User: The target is an acylphosphatase from Lactobacillaceae.

Target sequence: MRAVTLQASGRVQGVGFRWATKVAADKCGVNGIVRNLMDGSVFIEAEGEDQRVQVFIDVIKQSPTDFGKVNKLIVNDVEPQNYHNFRITN

Starting nanobody, numbered sequentially along the chain: EVQLVESGGGLVKPGGSLRLSCAASGRTFIIKGMAWFRQAPGKEREFVSAINRDGSTKYADSVKGRFTISRDNAKNSLYLQMNSLRAEDTAVYYCAANIFGVPSPIEELYDYWGQGTLVTVSS

Folding the sequences together gives this model.
Amino acid sequence: MRAVTLQASGRVQGVGFRWATKVAADKCGVNGIVRNLMDGSVFIEAEGEDQRVQVFIDVIKQSPTDFGKVNKLIVNDVEPQNYHNFRITN
Amino acid sequence: EVQLVESGGGLVKPGGSLRLSCAASGRTFIIKGMAWFRQAPGKEREFVSAINRDGSTKYADSVKGRFTISRDNAKNSLYLQMNSLRAEDTAVYYCAANIFGVPSPIEELYDYWGQGTLVTVSS
């Protein structure tokens, strides 16, 4: 079990990034949340099996949608929150 | 919709070489990652190699140094050069594709699959 937070900066709001992040999370088999931050970045919590979490991080780095671009990604390991799905929150 | 068709399988002696090809057709502009998986008789399907559109790659440990994945984005084609083949490489080899930009060993990330091509390594 691995749990991370991600903060993605770049062209990540208004381009379908949160929805594409949810699609990627569901395919990778990770649970958590994604939401916009007021500074224009996107915040993600993701947890699951170690390899699946790492693949999910790699997908986010490359942007899960062609309309987005991640210029900087901050990754921190955290304690699991025990999410049962992956959701978009505001 | 995307269709994938593998070719190039066959019978080869141990120590020999084969080159597999996979042609993608349909809505190929949505494809980012492509991979080879294989399934030997009586075993679960396993990851072989993956390549992203930008050329970044990942290999299973069992094939590193012997297999080389490549792709031609203009032709929407994927290749696997297999050298120094061993009996344990005998399997049906599957071409797979996803819409995300990473080379990944996770089967669930791949939405499009070919029907496979048989490689037999035998004396």
């Amino acid at each position: 079990m691995r749990a991370v937070t991600l903060q993605a900066s770049g062209r990540v709001q208004g381009v379908g990034f949160r929805w594409a992040t949810k699609v990627a999370a569901d395919k990778c088999g990770v649970n958590g949340i994604v939401r916009n931050l007021m500074d224009g970045s996107v915040f993600i919590e993701a947890e699951g099996e170690d390899q699946r979490v790492q693949v999910f991080i790699d997908v986010i780095k490359q942007s899960p949608t062609d309309f987005g671009k991640v210029n900087k990604l901050i990754v921190n390991d955290v304690e699991p929150q025990n999410y049962h799905n992956f959701r978009i929150t505001n | 919709e995307v269709q994938l068709v593998e070719s190039g399988g066959g019978l080869v002696k141990p120590g020999g070489s084969l080159r597999l090809s996979c042609a993608a057709s349909g809505r190929t502009f949505i494809i980012k990652g492509m991979a080879w998986f294989r399934q030997a008789p009586g075993k679960e399907r396993e990851f072989v190699s993956a390549i992203n559109r930008d050329g970044s790659t990942k290999y299973a440990d069992s094939v590193k140094g012997r297999f080389t994945i490549s792709r031609d984005n203009a032709k929407n084609s994927l290749y696997l050069q297999m050298n120094s083949l061993r009996a344990e490489d005998t399997a049906v080899y599957y071409c797979a594709a996803n819409i995300f930009g990473v080379p990944s060993p996770i089967e669930e990330l791949y939405d499009y699959w070919g029907q496979g091509t048989l490689v037999t390594v035998s004396s």

Model: All structures and outcomes here are predictions from a structural model, plausible but unverified by measurement.

User: Binder Lys32, in CDR1, forms a salt bridge with target Asp66. What's the predicted effect of K32R on binding?

Model: Neutral, so the parent sequence stays. Arg32 keeps the bridge and adds a hydrogen bond to the backbone of target Ser63. Either positive side chain seems to serve.

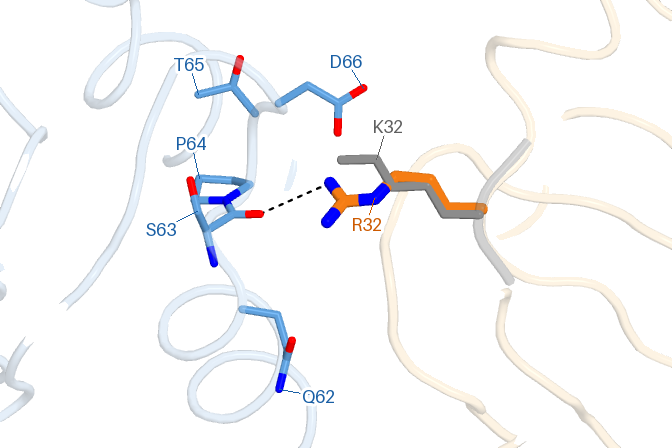
K32R near target Ser63 and Asp66, with the old side chain gray, the new one orange and target residues blue. Here and below, any dashes link polar atoms that lie close in one sampled model; the description keeps to bonds found in a majority of the models.

User: Binder Phe100, in CDR3, rests against target Val23, Ala24, Lys27, Val59 and Pro64. If we make F100I, do we lose affinity?

Model: Yes, predicted affinity falls. The variant has no reliable pose, but a branched side chain probably covers this largely nonpolar patch less well than a ring.

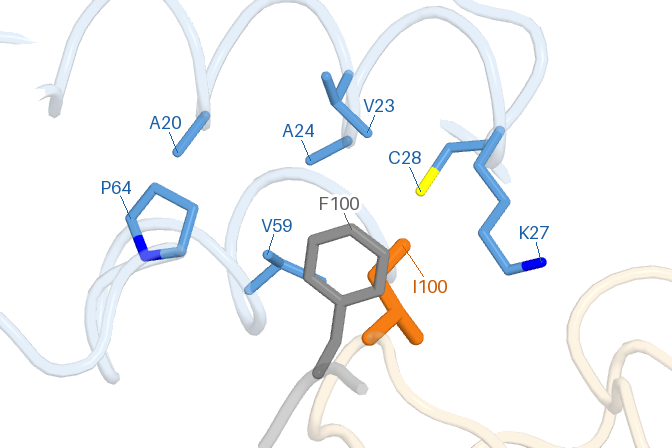
F100I among target Val23, Ala24, Lys27, Val59 and Pro64.

User: Binder Val102 sits against target Asp58 and Val59. Where does V102M land relative to the parent sequence?

Model: Below it in the predictions. Its contacts are uncertain, though methionine may be too long for the space beside this target helix.

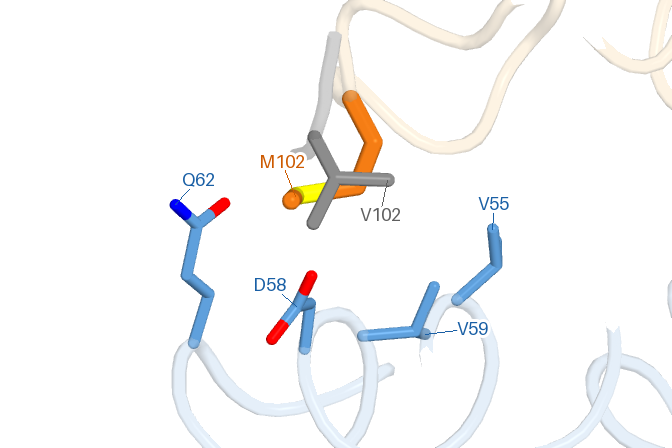
V102M beside target Val55, Asp58, Val59 and Gln62.

User: At that same contact, categorise V102W: affinity-enhancing, affinity-reducing or affinity-neutral.

Model: Strongly affinity-reducing, as modelled. No dependable pose emerges. Tryptophan faring worse than methionine suggests a size limit.

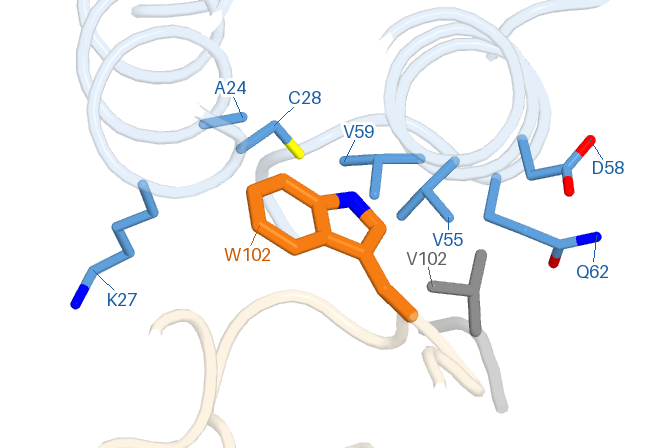
V102W laid onto the parent sequence's pose, near target Val55, Asp58, Val59 and Gln62.

User: Binder Glu108 makes a salt bridge with target Arg52. How is E108Q expected to affect binding?

Model: Neutrally, so glutamate stays. Gln108 gives up the bridge and only grazes target Lys27, which suggests that this charge pair contributes little.

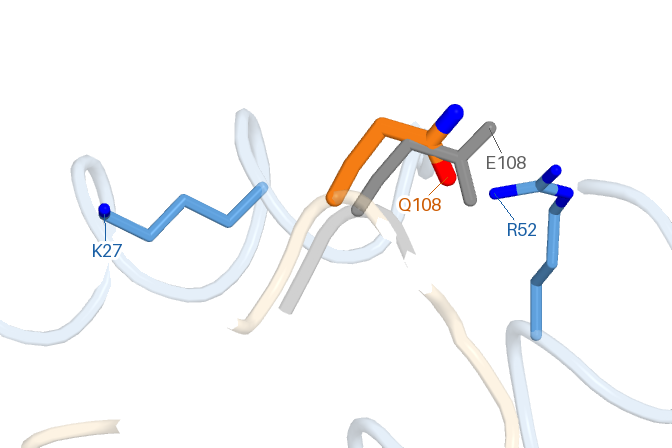
E108Q with target Lys27 and Arg52.

User: Binder Ile106 lies against target Arg52 and Val55. Does I106D cost affinity?

Model: Yes, predicted affinity falls sharply. The model cannot place the variant with confidence. Despite the nearby positive charge, the site probably wants nonpolar contact with the valine and the arginine's hydrocarbon stem.

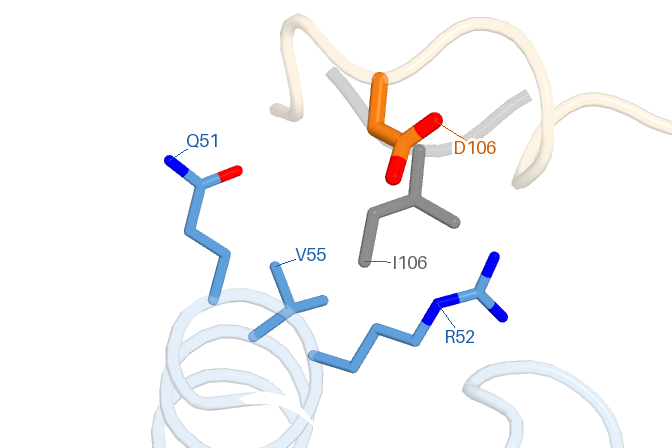
I106D beside target Gln51, Arg52 and Val55.

User: Back at binder Phe100, on the patch around target Ala24 and Val59, where does F100V rank against the parent sequence?

Model: It is predicted to rank below it. Its placement is unclear, but valine, like isoleucine, lacks the ring's broad face for packing.

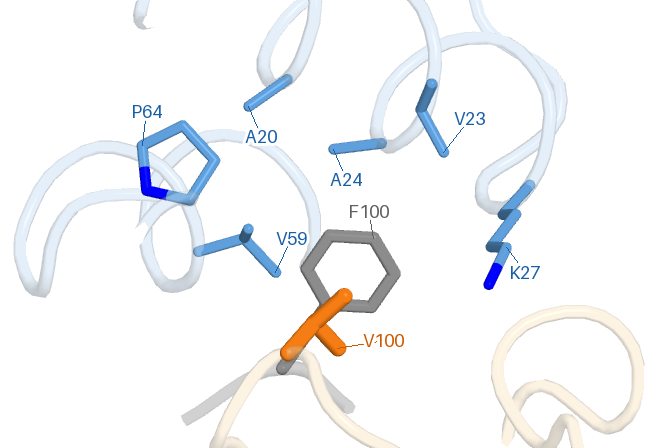
F100V among target Val23, Ala24, Lys27, Val59 and Pro64.

User: Binder Asp111 forms a salt bridge with target Lys27. Does D111W enhance, reduce or preserve affinity?

Model: It greatly reduces computed affinity, and leaves no trustworthy pose. Tryptophan removes the negative charge and adds bulk, and either could be responsible.

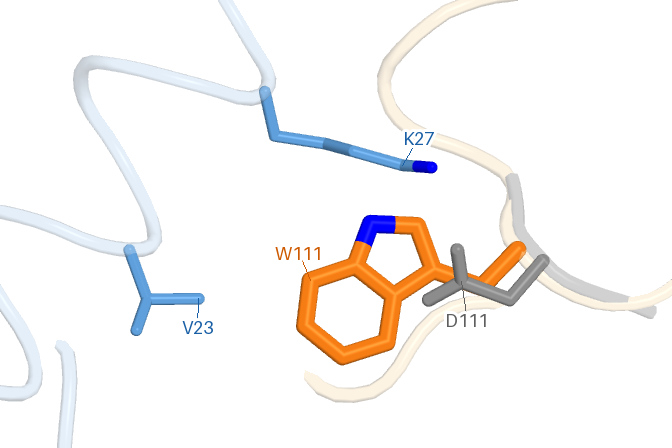
D111W near target Val23 and Lys27.

User: Binder Leu109 only brushes target Lys27, Cys28 and Val55. What's the predicted effect of L109Q on binding?

Model: Strongly negative. The new pose is uncertain, and such light contacts don't explain so large a loss. Leucine may shield a nonpolar edge or support the shape of CDR3.

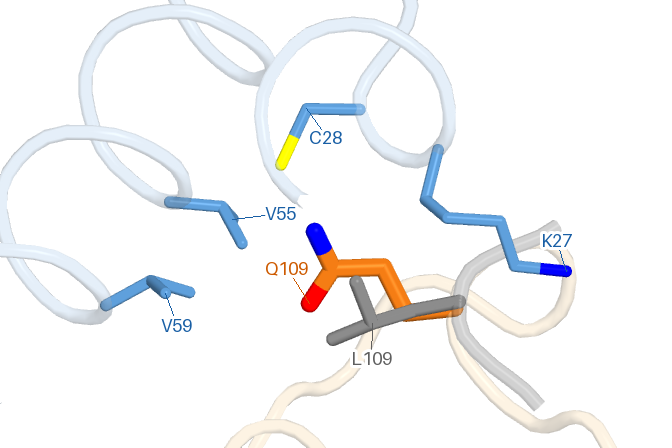
L109Q near target Lys27, Cys28, Val55 and Val59.

User: Binder Phe100 has target Lys27 among its packing partners. If we make F100Y, do we lose affinity?

Model: No, we gain predicted affinity, and this becomes the parent sequence. Tyr100 packs against target Ala24, Lys27, Val59 and Pro64, no longer Val23, and hydrogen-bonds to Lys27. Binder Glu108 now also leans on that lysine. Keeping the ring while adding a polar tip may be what helps.

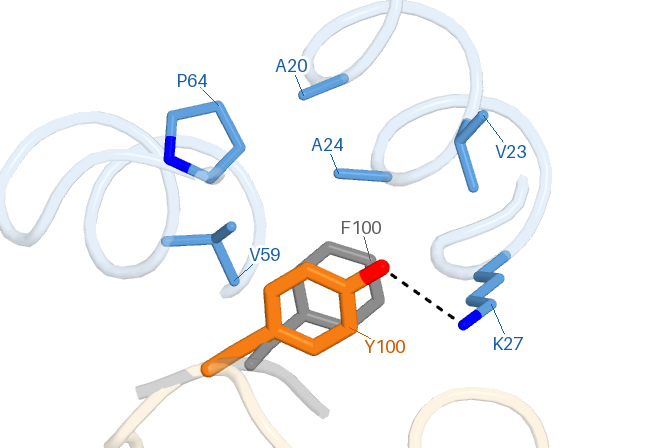
F100Y among target Ala24, Lys27, Val59 and Pro64.

User: Binder Ser104 just reaches target Val55. Where does S104A land relative to the new parent sequence?

Model: Above it in the predictions, so it is carried forward. Ala104 touches that valine just as lightly, while binder Glu108 leaves target Lys27 and shows a salt bridge to target Arg52. The contacts offer no clear cause, though a methyl group may suit a valine neighbour better than a hydroxyl.

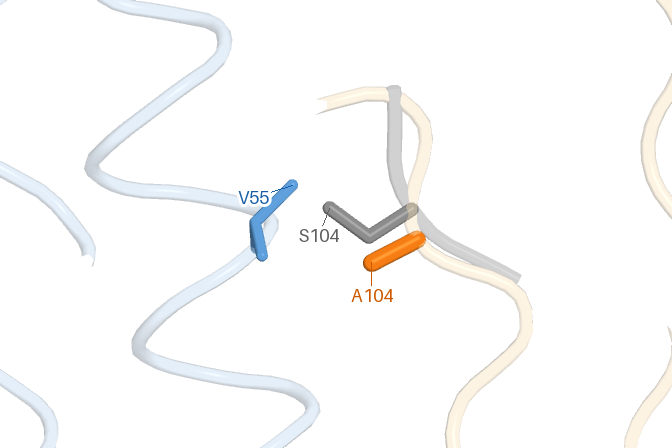
S104A beside target Val55.

User: Returning to binder Val102, against target Asp58 and Val59, how would you categorise V102Y for affinity?

Model: Strongly affinity-reducing, by prediction. The pose is unresolved, but another large side chain faring poorly here points to crowding.

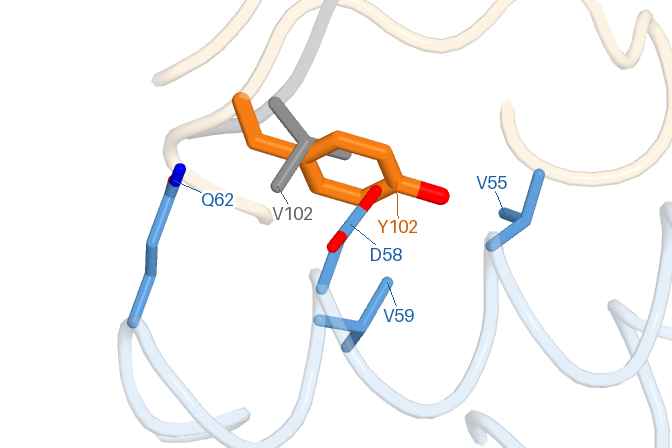
V102Y beside target Val55, Asp58, Val59 and Gln62.

User: Binder Gly101 makes glancing contact with target Gln62. What's the modelled effect of G101N on binding?

Model: Positive, and the change joins the parent sequence. Asn101 still only skims that glutamine. Binder Pro105 gains packing against target Gln51, while binder Tyr100 loses its hydrogen bond, so that bond appears dispensable. Replacing a flexible glycine may steady the loop.

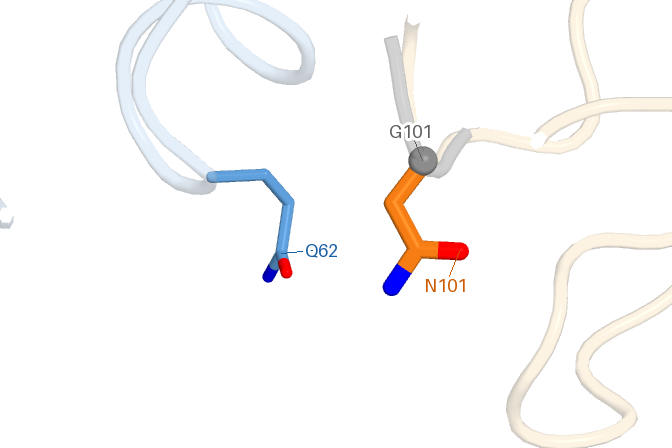
G101N beside target Gln62.

User: Binder Ile106 packs against target Arg52 and Val55. Do we lose affinity with I106E?

Model: Yes, expected affinity drops steeply. Glu106 keeps both contacts, and binder Leu109 gains one with target Cys28, so lost contacts don't explain it. As with aspartate, the likely cost is partly burying a charge where a nonpolar group fits.

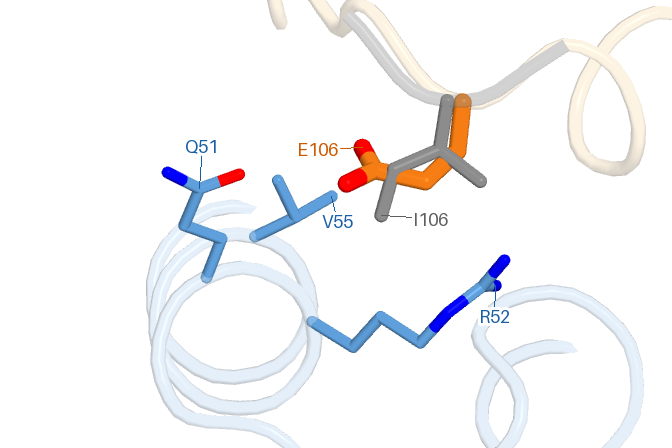
I106E beside target Gln51, Arg52 and Val55.

User: Binder Tyr100 covers target Ala24, Lys27, Val59 and Pro64. Where does Y100L stand against the parent sequence?

Model: Far below it, as computed. Leu100 keeps those contacts except Pro64. Binder Pro105 loses target Val55, although binder Ile106 and Leu109 pick up target Gln51 and Cys28, respectively. With the isoleucine and valine results, this suggests that hydrophobicity alone cannot replace an aromatic ring's reach.

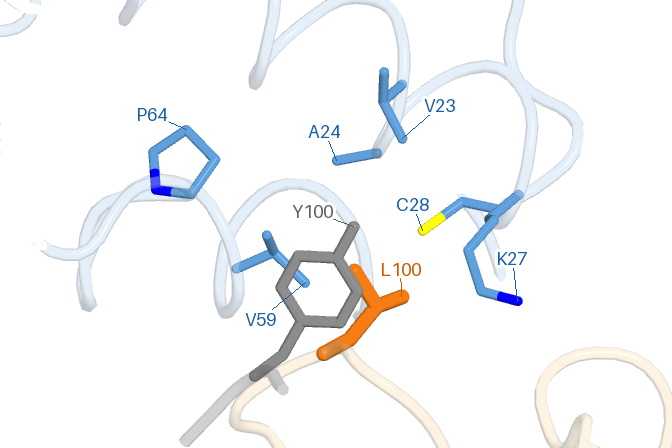
Y100L among target Ala24, Lys27, Val59 and Pro64.

User: Binder Pro105 rests on target Gln51 and Val55. Is P105S affinity-enhancing, affinity-reducing or affinity-neutral?

Model: Affinity-reducing, in the model. Ser105 trades that packing for a hydrogen bond to target Gln51, which probably cannot repay the loss of proline's nonpolar surface and rigidity.

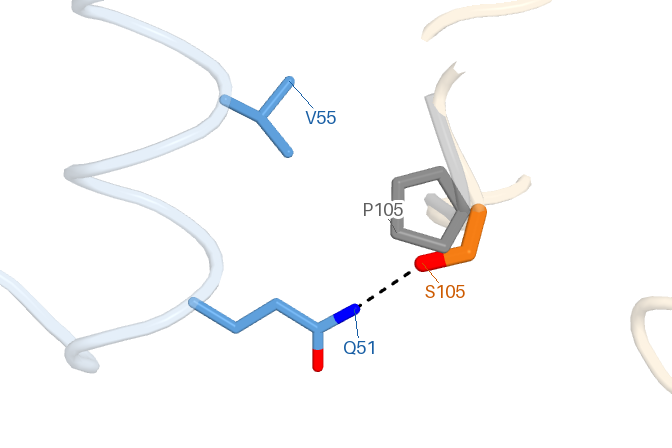
P105S beside target Gln51 and Val55.

User: Binder Glu108 pairs with the charge of target Arg52. What's the predicted effect of E108W on binding?

Model: Negative. Trp108 packs against target Cys28, Arg52 and Val55, and binder Leu109 also settles on that valine. However, binder Tyr100 loses its packing with target Lys27, and binder Pro105 with target Gln51 and Val55. The bulky ring seems to gain its contacts at the expense of the rest of the loop.

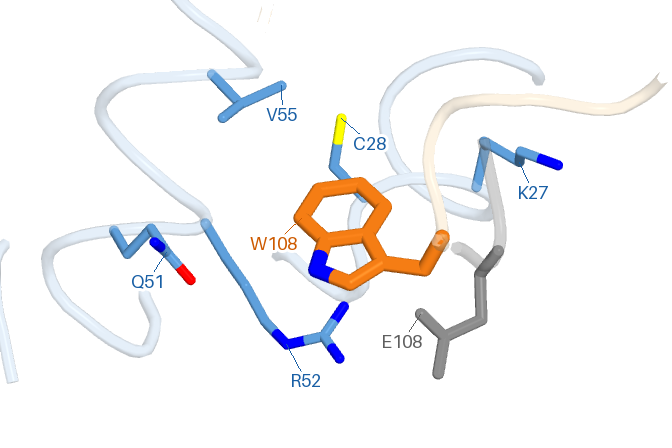
E108W near target Cys28, Arg52 and Val55.

User: Which design is best overall, and what does this target want from a binder?

Model: The best carries F100Y+G101N+S104A and is predicted to bind far better than the start.

Final sequence: EVQLVESGGGLVKPGGSLRLSCAASGRTFIIKGMAWFRQAPGKEREFVSAINRDGSTKYADSVKGRFTISRDNAKNSLYLQMNSLRAEDTAVYYCAANIYNVPAPIEELYDYWGQGTLVTVSS

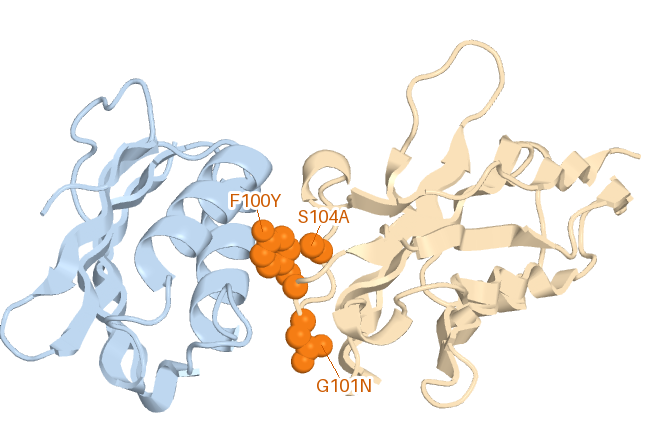
The final complex, with the target pale blue, the binder pale orange and the side chains changed by F100Y+G101N+S104A as orange spheres.

The predictions favor a CDR3 that lays closely fitting, mostly nonpolar side chains across the target's helices. That means an aromatic ring at binder position 100, preferably tyrosine, over target Ala24, Lys27, Val59 and Pro64, and a compact binder Val102 against target Asp58, Val59 and Gln62. Binder Pro105 and Ile106 cover target Val55 and its neighbours, while binder Leu109 lies against target Lys27. Asparagine at binder position 101 and alanine at 104 are favored despite little direct contact.

Salt bridges surround this core. Binder Asp111, paired with target Lys27, looks worth keeping. Binder position 32 accepts lysine or arginine opposite target Asp66, and binder Glu108 can give up its bridge to target Arg52 when replaced by glutamine.

On the binder, the predictions argue against aliphatic replacements at 100, larger side chains at 102, serine at 105, acidic residues at 106, glutamine at 109, and tryptophan at 108 or 111.